# Design review: a minibinder for glutathione-dependent formaldehyde-activating enzyme

The starting design is a helical minibinder of 91 residues that rests against its target, glutathione-dependent formaldehyde-activating enzyme, mainly through its fourth helix. All structures and binding effects here are computed, not measured.

Target sequence: MSQEEEKERTSALADLSSSTTGSGRHWKGSCLCGKIRYRVKSLASTKMAHCHCTDCRKFHGSAFSTFGETTTLEWIDRDEARKHLQTYVATNGSKRQFCRNCGSSLTFASSNADPGYIEFALATLDEASDGSTVVEPDAHVFVDSKVPWLNIDNDGLPKHARGRA

Starting binder: SQLKKFKEFLKKKGEEMGEGEEEIDEKMEELLEKVFAGEMDEEDVEEVIKIAKKYGLEEDNEITKMFLNNVLMWANLYLSEEEFEELLKKQ

A model of the two together, with the target as the first chain:
């Protein structure tokens, strides 16, 4: 077998392997205590934002929360996730999930989210499938509700008073 | 209150379909409470699909989107996307 035929065969297998593992890159994350673990196969900068709304600040106990929106979130161990995942349902029907054992805030879904769409807390990511931890949110949203003691002007990102335009 | 809005929507939808039923029965009400409270179990998934088919629910308005999003969020705790699609084919 020639070296060129072996190289072509190897390249074709890499393509099939990438196809069978989805779109290629995937991300794994977990709660603080590790009992809840998840995988996300699709994530784009246009689906990641820093949210300054009051509900995010209160639920996370932080100046803001950074979320990624996806349709590909999968719990790695569903039995364990069911035991520890707790859901808070707000009066307006939005849903936030957290670990009842350690308190880590994990997901958000608005009351009018398209079916299958969920947002998850980017800060709970452990690593991408390629060993990278880099994620690049591309906007600040709901800055009308931003705390006054945090300066966000220097990061070069758009600042939307409410949701993205 | 989202559960209340959805129950009102179902009653109105049923009237438009000419069903003549006066109210949502107790079994359905219990199921809907589970869906909106996050207490659905694996067996409830099938019954929820039947409700969606009975009332012709589609993601064409805010109330039905809310219901379907709840269903999918809870089903994700039990089934992979492939397993859920297989279940839909059986209905």
């Amino acid at each position: 077998m020639s070296q060129e035929e072996e190289k072509e065969r190897t390249s074709a297998l890499a393509d099939l392997s990438s196809s069978t593992t989805g779109s290629g890159r995937h991300w794994k994350g977990s709660c603080l205590c590790g009992k809840i673990r998840y995988r996300v196969k699709s994530l784009a900068s246009t689906k990641m934002a820093h949210c300054h709304c009051t509900d995010c600040r209160k639920f996370h106990g932080s100046a803001f929360s950074t979320f990624g929106e996806t349709t590909t979130l999968e719990w790695i161990d569903r039995d364990e996730a069911r035991k520890h995942l707790q859901t808070y349902v707000a009066t307006n029907g939005s849903k936030r999930q957290f670990c009842r054992n350690c308190g880590s805030s994990l997901t958000f879904a608005s009351s009018n989210a398209d079916p299958g769409y969920i947002e998850f807390a980017l800060a709970t990511l452990d690593e991408a499938s390629d060993g990278s931890t880099v994620v690049e949110p591309d906007a600040h949203v709901f800055v009308d509700s931003k705390v006054p003691w945090l300066n966000i002007d220097n990061d070069g990102l758009p600042k939307h008073a409410r949701g993205r335009a | 209150s989202q559960l209340k809005k959805f129950k009102e929507f179902l009653k109105k939808k049923g009237e438009e379909m000419g069903e003549g039923e006066e109210e949502i029965d107790e079994k359905m009400e219990e199921l809907l409470e589970k869906v909106f409270a996050g207490e659905m179990d694996e067996e409830d998934v099938e019954e929820v699909i039947k409700i969606a088919k009975k009332y012709g629910l589609e993601e064409d308005n805010e109330i039905t989107k809310m219901f379907l999003n709840n269903v999918l969020m809870w089903a994700n705790l039990y089934l992979s996307e492939e397993e859920f699609e297989e279940l839909l084919k059986k209905q």

Early in helix 4, binder K65 forms a salt bridge with target D114, binder L68 and L72 lie against target P115, and binder N69 hydrogen-bonds to the backbone of target Y117. Further along, binder N70 and M73 meet target K95, and binder L77 sits among target W75, R82 and L85. Each design is made from, and compared with, the best one so far, called the reference.

## 1. Positions 4, 77 and 78

The predicted binding verdict on K to E at position 4, L to Q at position 77 and Y to N at position 78 is that it worsens. In the reference, binder K4 has no lasting target contact, while L77 and Y78 both lean on target R82. The variant cannot be placed reliably. Lost nonpolar contact at the helix end may contribute, but the three effects cannot be separated.

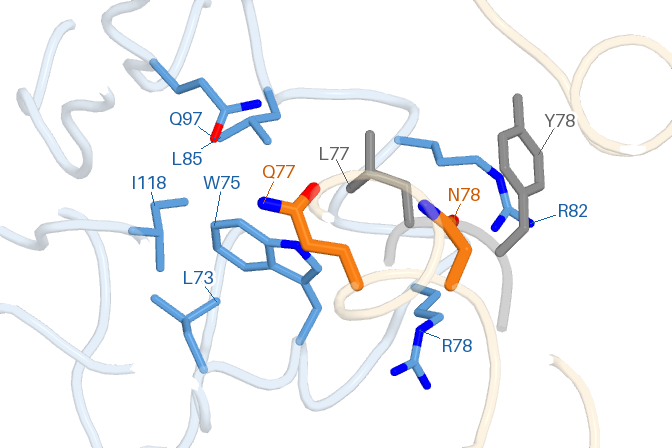
L to Q at position 77 and Y to N at position 78, overlaid on the earlier pose, with old side chains gray, new ones orange and target residues, including W75, R82 and L85, blue. In every panel, a dashed line is a polar contact in that particular model; only those that persist from model to model count as bonds in the text.

## 2. Position 74

Changing W to H at position 74 brings a predicted loss in complex formation. Binder W74 rests on T87 in a target strand, and with histidine no dependable pose emerges. The smaller, more polar ring probably covers that surface less well.

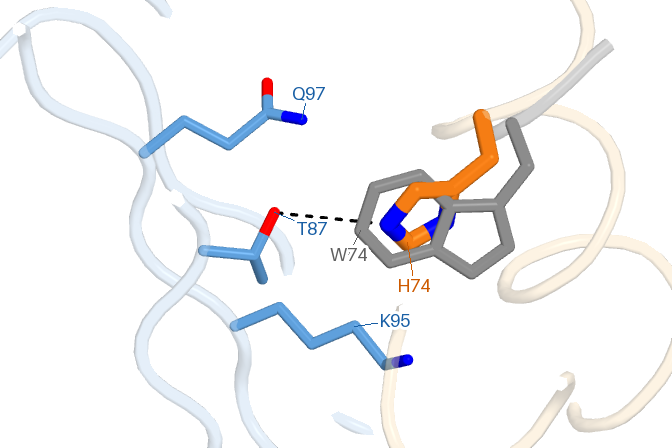
W to H at position 74, beside target T87, K95 and Q97.

## 3. Positions 69, 72 and 76

With N to M at position 69, L to S at position 72 and N to W at position 76, the binder is predicted to underperform the reference. Both original asparagines hydrogen-bond to the target backbone, at Y117 and L73, and binder L72 covers target P115. The new placement is uncertain, and disturbing any of these contacts could be responsible.

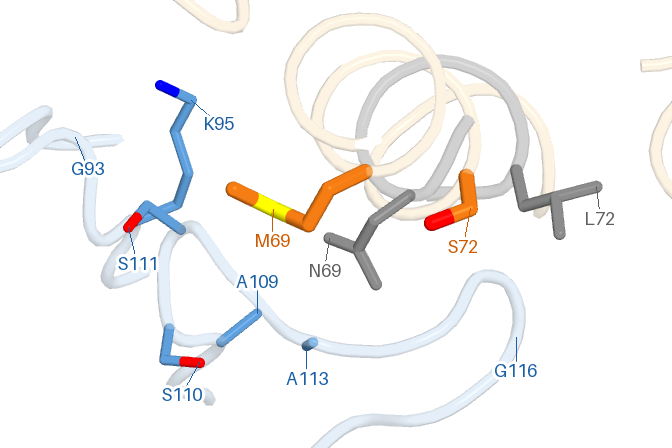
N to M at position 69 and L to S at position 72, with target K95, S111, A113 and G116.

## 4. Positions 1, 72 and 77

Predicted binding worsens with S to F at position 1, L to P at position 72 and L to T at position 77. Binder S1 has no regular partner, but both leucines lie in the interface, and no convincing complex forms. Proline interrupts helical hydrogen bonding and threonine offers less nonpolar surface, so either is a plausible cause.

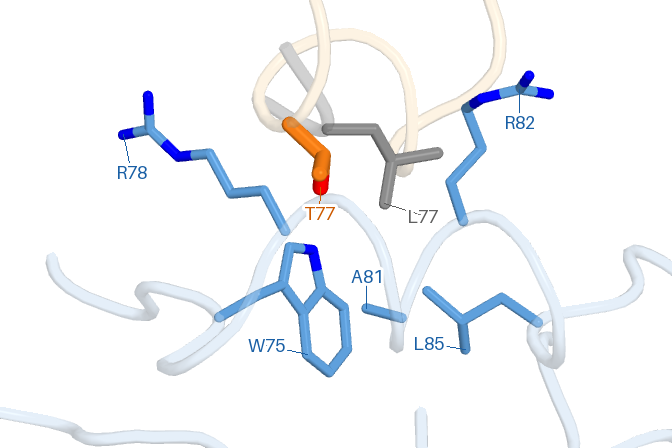
L to T at position 77, near target W75, R82 and L85.

## 5. Position 77

For L to Q at position 77 alone, the computed consequence is a loss of binding. The variant has no trustworthy pose. In the starting arrangement, leucine apparently suits the surface formed by target W75, R82 and L85 better than a polar amide does. The starting design remains the reference.

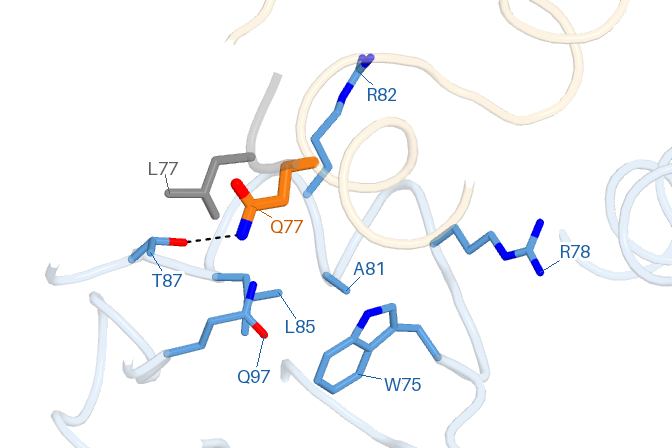
L to Q at position 77, with target W75, R82, L85 and Q97.

## 6. Positions 73, 77 and 78

With M to V at position 73, L to Q at position 77 and Y to N at position 78, the binder is predicted to outperform the reference by a wide margin. All three mutations are carried forward.

The pose shifts. Where binder M73 lies on target K95, V73 fits against target G116 and I118. Binder Q77 keeps contact with target W75, adds a backbone-to-backbone hydrogen bond with it, and hydrogen-bonds to target Q97. The backbone of binder N78 bonds to target R78. Elsewhere, binder E42 gains a salt bridge with target R82 and binder M66 meets target G93 and S111, while binder W74 and N76 lose their earlier contacts.

The same glutamine accompanies losses in designs 1 and 5, so its value seems to depend on its neighbors. Comparison with design 1 suggests that V73 enables the new fit, although that design also differs at position 4.

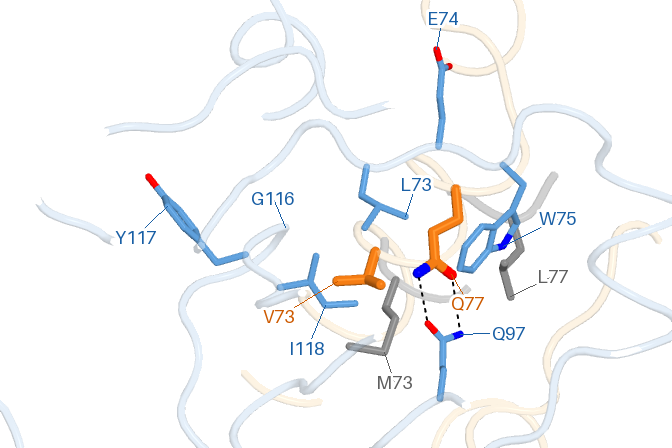
L to Q at position 77 and M to V at position 73, with the old binder overlaid on the new pose near target W75, Q97, G116 and I118.

## 7. Positions 36, 70 and 79

The verdict on F to L at position 36, N to L at position 70 and L to F at position 79 is much worse predicted binding. Binder F36 and L79 only graze the target in the reference, whereas N70 hydrogen-bonds to target K95. No reliable pose remains. A leucine side chain cannot make that bond, which makes position 70 a suspect, though an unproven one.

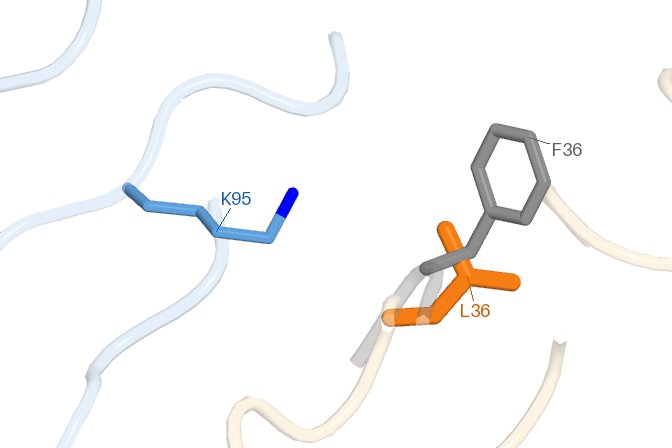
F to L at position 36, overlaid on the earlier pose beside target K95.

## 8. Positions 36, 52 and 66

Together, F to D at position 36, A to M at position 52 and M to V at position 66 bring a large predicted loss in complex formation. Binder D36 gains a salt bridge and a hydrogen bond with target K95, but binder N70 loses its bond to that lysine. Binder M52 loses alanine's faint contact with target L13, and the shorter V66 leaves target G93 and only brushes S111. The bridge from binder E42 to target R82 also goes. One new charge pair apparently cannot repay these losses.

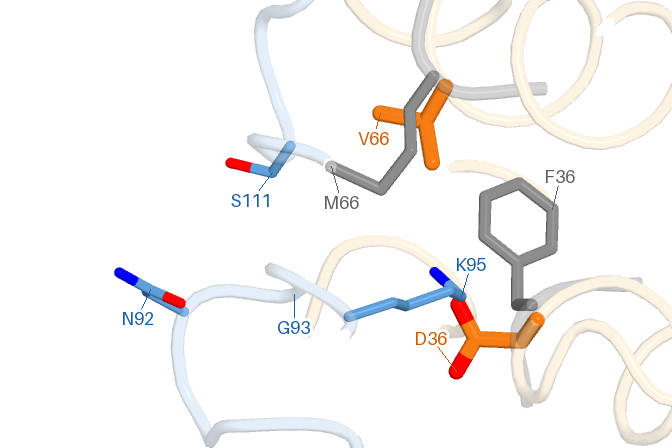
M to V at position 66 and F to D at position 36, with target G93, K95 and S111.

## 9. Position 59

With E to P at position 59, the binder is predicted to outperform the reference, and it becomes the new one. Binder E59, in a loop, touches target P115 but holds a negative charge near target D114. Proline keeps the contact without the charge, and binder V71 now reaches target L13. Relief of repulsion is a likely reason, perhaps helped by a stiffer loop.

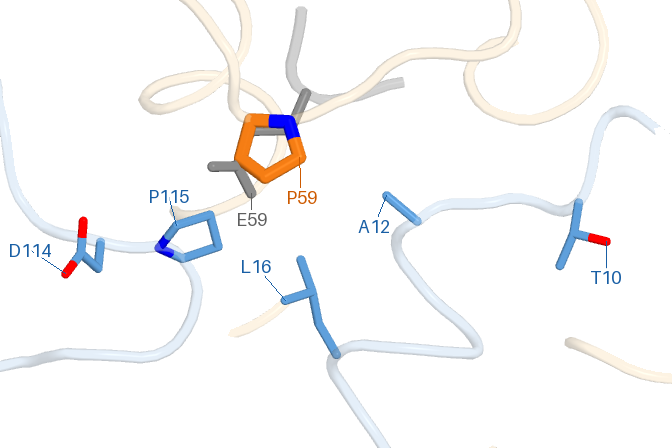
E to P at position 59, near target D114 and P115.

## 10. Position 77

Predicted binding worsens sharply with Q to V at position 77. Binder Q77 lies against target L73 and W75 and hydrogen-bonds to Q97 and the W75 backbone. With valine, the binder finds no clear seat. A short, branched side chain probably lacks both the reach and the polar group that this pose uses.

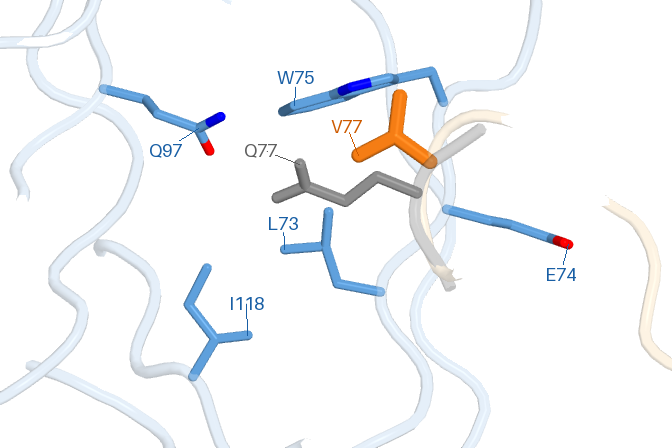
Q to V at position 77, overlaid on the earlier pose near target L73, W75 and Q97.

## 11. Positions 17, 37 and 84

The expected consequence of M to W at position 17, A to V at position 37 and F to L at position 84 is a loss of binding. Binder W17 gives up methionine's contact with target R9. Binder V37 remains marginal, and L84 still meets target S17. Binder A52, V71 and L88 lose contact with target L13 or A14, suggesting a looser hold on that helix, though no single mutation can be blamed.

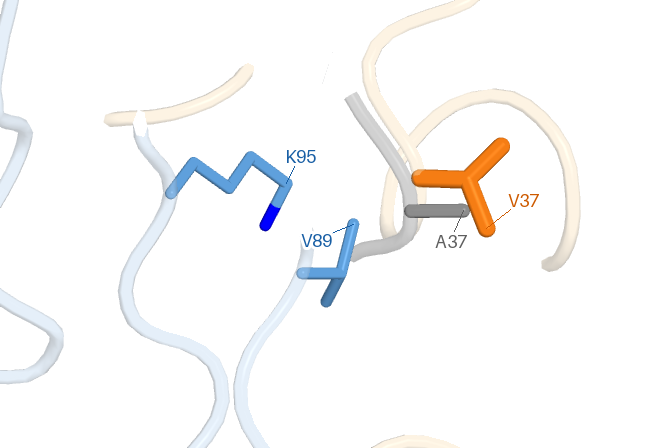
A to V at position 37, beside target V89 and K95.

## 12. Position 69

With N to G at position 69, the binder is predicted to fall far below the reference. Binder N69 touches target P115 and hydrogen-bonds to the backbone of G116 and Y117. The variant has no credible placement. Glycine removes the amide and tends to destabilize helices, and both effects may matter.

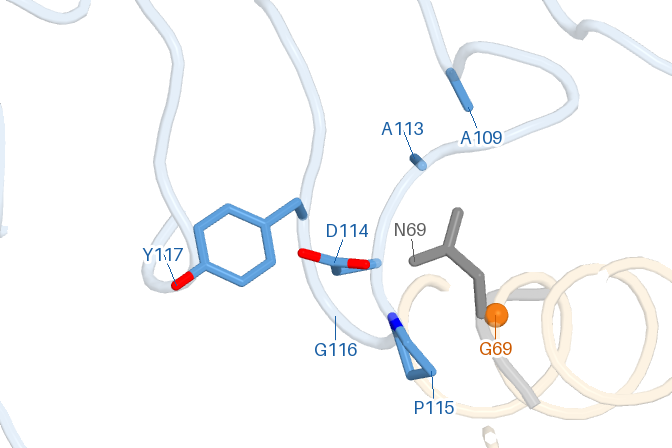
N to G at position 69, overlaid on the earlier pose by target P115, G116 and Y117.

## 13. Position 58

For E to K at position 58, predicted binding holds about steady, and the mutation is not kept. Binder E58 skims target T10 and A12, while K58 skims target E8 and A12. This position seems too peripheral for a charge reversal to matter much.

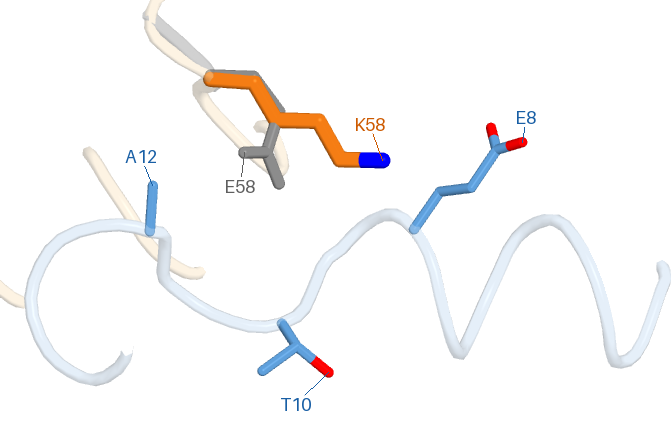
E to K at position 58, with target E8, T10 and A12.

## 14. Position 59

Changing P to F at position 59 gives a predicted loss in complex formation. The ring keeps target P115 and adds L16, and binder N69 gains a bond to the backbone of target A113. However, binder K65 loses its salt bridge with target D114 and its bond to the N112 backbone, and binder A52 leaves target L13. Added bulk or a freer loop may unsettle these neighbors.

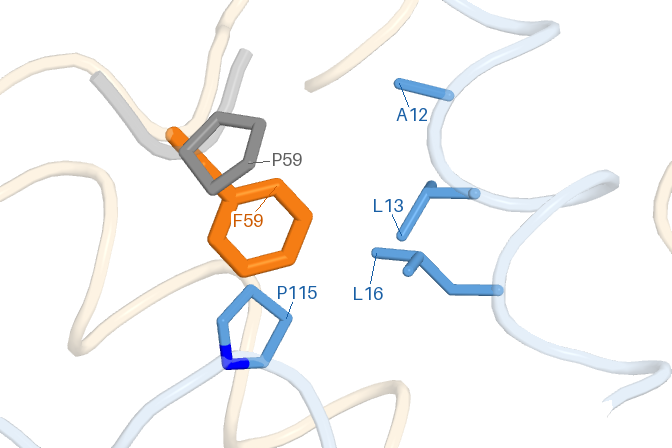
P to F at position 59, near target L13, L16 and P115.

## 15. Positions 71, 77 and 84

With V to R at position 71, Q to L at position 77 and F to M at position 84, the binder is predicted to underperform the reference greatly. Its placement is unresolved. Arginine puts a charge where binder V71 meets target L13, leucine cannot keep the bond to target Q97, and methionine replaces the ring on target S17. Any of these may contribute.

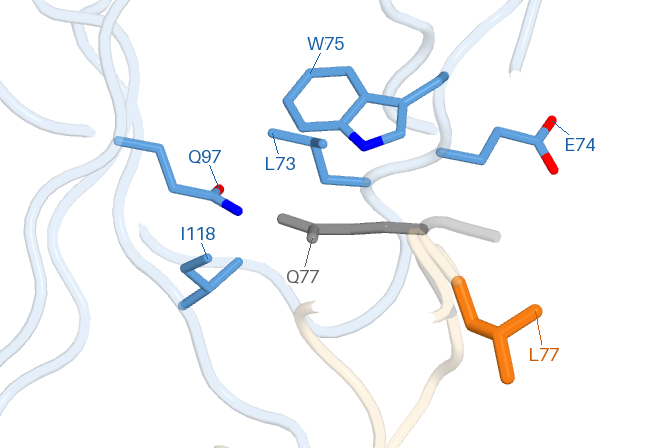
Q to L at position 77, overlaid on the earlier pose with target L73, W75 and Q97.

## 16. Position 72

The modelled binding verdict on L to N at position 72 is far worse. Binder L72 nestles among target L13, L16, P115 and G116, and the variant yields no dependable complex. Burying an amide in this largely nonpolar patch is probably costly.

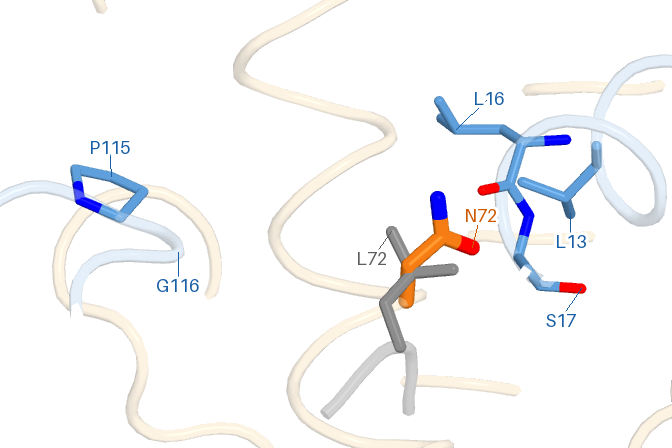
L to N at position 72, among target L13, L16, P115 and G116.

## 17. Position 57

For L to A at position 57, the computed consequence is a large loss of binding. Binder L57 only brushes target A12, and alanine has no persistent contact, so direct contacts do not explain the size of the drop. Binder K65 gains target P115, but binder Q2, P59 and M66 lose target N92, P115 and G93, respectively. The leucine may support the binder's own shape.

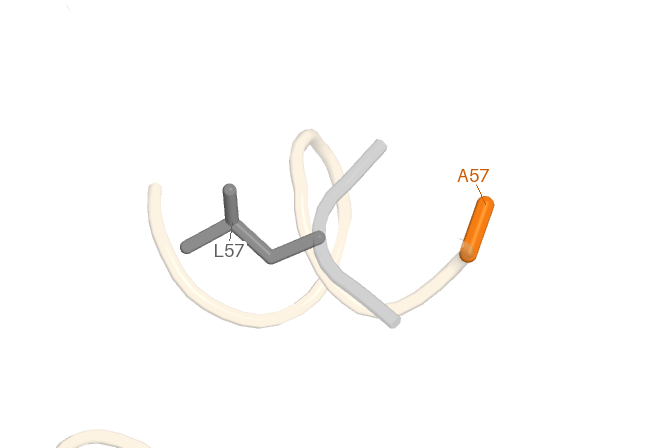
L to A at position 57, with the old binder overlaid on the new pose and no target residue near enough to draw.

## The final design and what the target favors

The best design overall is design 9, with a confidently modelled interface and far better predicted binding than the start. It carries E to P at position 59, M to V at position 73, L to Q at position 77 and Y to N at position 78.

Final binder: SQLKKFKEFLKKKGEEMGEGEEEIDEKMEELLEKVFAGEMDEEDVEEVIKIAKKYGLEPDNEITKMFLNNVLVWANQNLSEEEFEELLKKQ

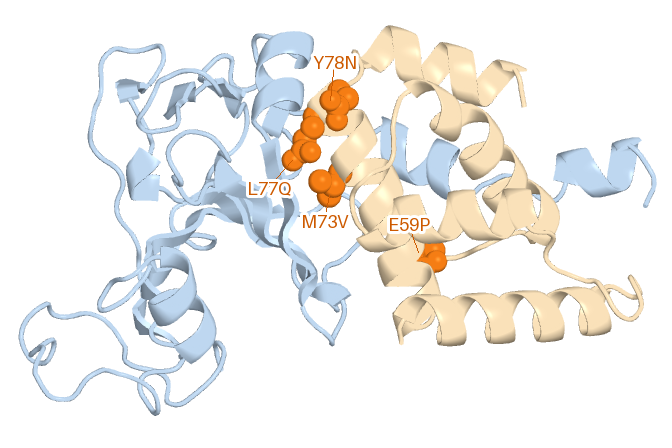
The final complex, with the target pale blue, the binder pale orange and side chains that differ from the start as orange spheres.

The predictions favor an interface carried by binder helix 4, with nonpolar side chains at its center. Binder L68, V71 and L72 gather on target L13, with the leucines also covering P115, and the compact V73 fits against target G116 and I118. Binder M66 reaches target G93 and S111.

Around these, they favor polar groups with specific partners: binder N69 for the target backbone at G116 and Y117, N70 for target K95, Q77 for target Q97, and K65 for target D114. Binder V73, Q77 and N78 are best kept as a set, since the glutamine alone lowers predicted binding. At binder position 59, proline is preferred to an acid or a large ring. Neighboring position 58 tolerates either charge, while L57 is worth keeping despite its scant contact.

The predictions argue against a negative charge beside target D114, a polar residue at binder position 72, and removal of the amide at binder position 69 or, in this pose, 77. They also discourage mutations that gain a local contact while breaking established ones elsewhere.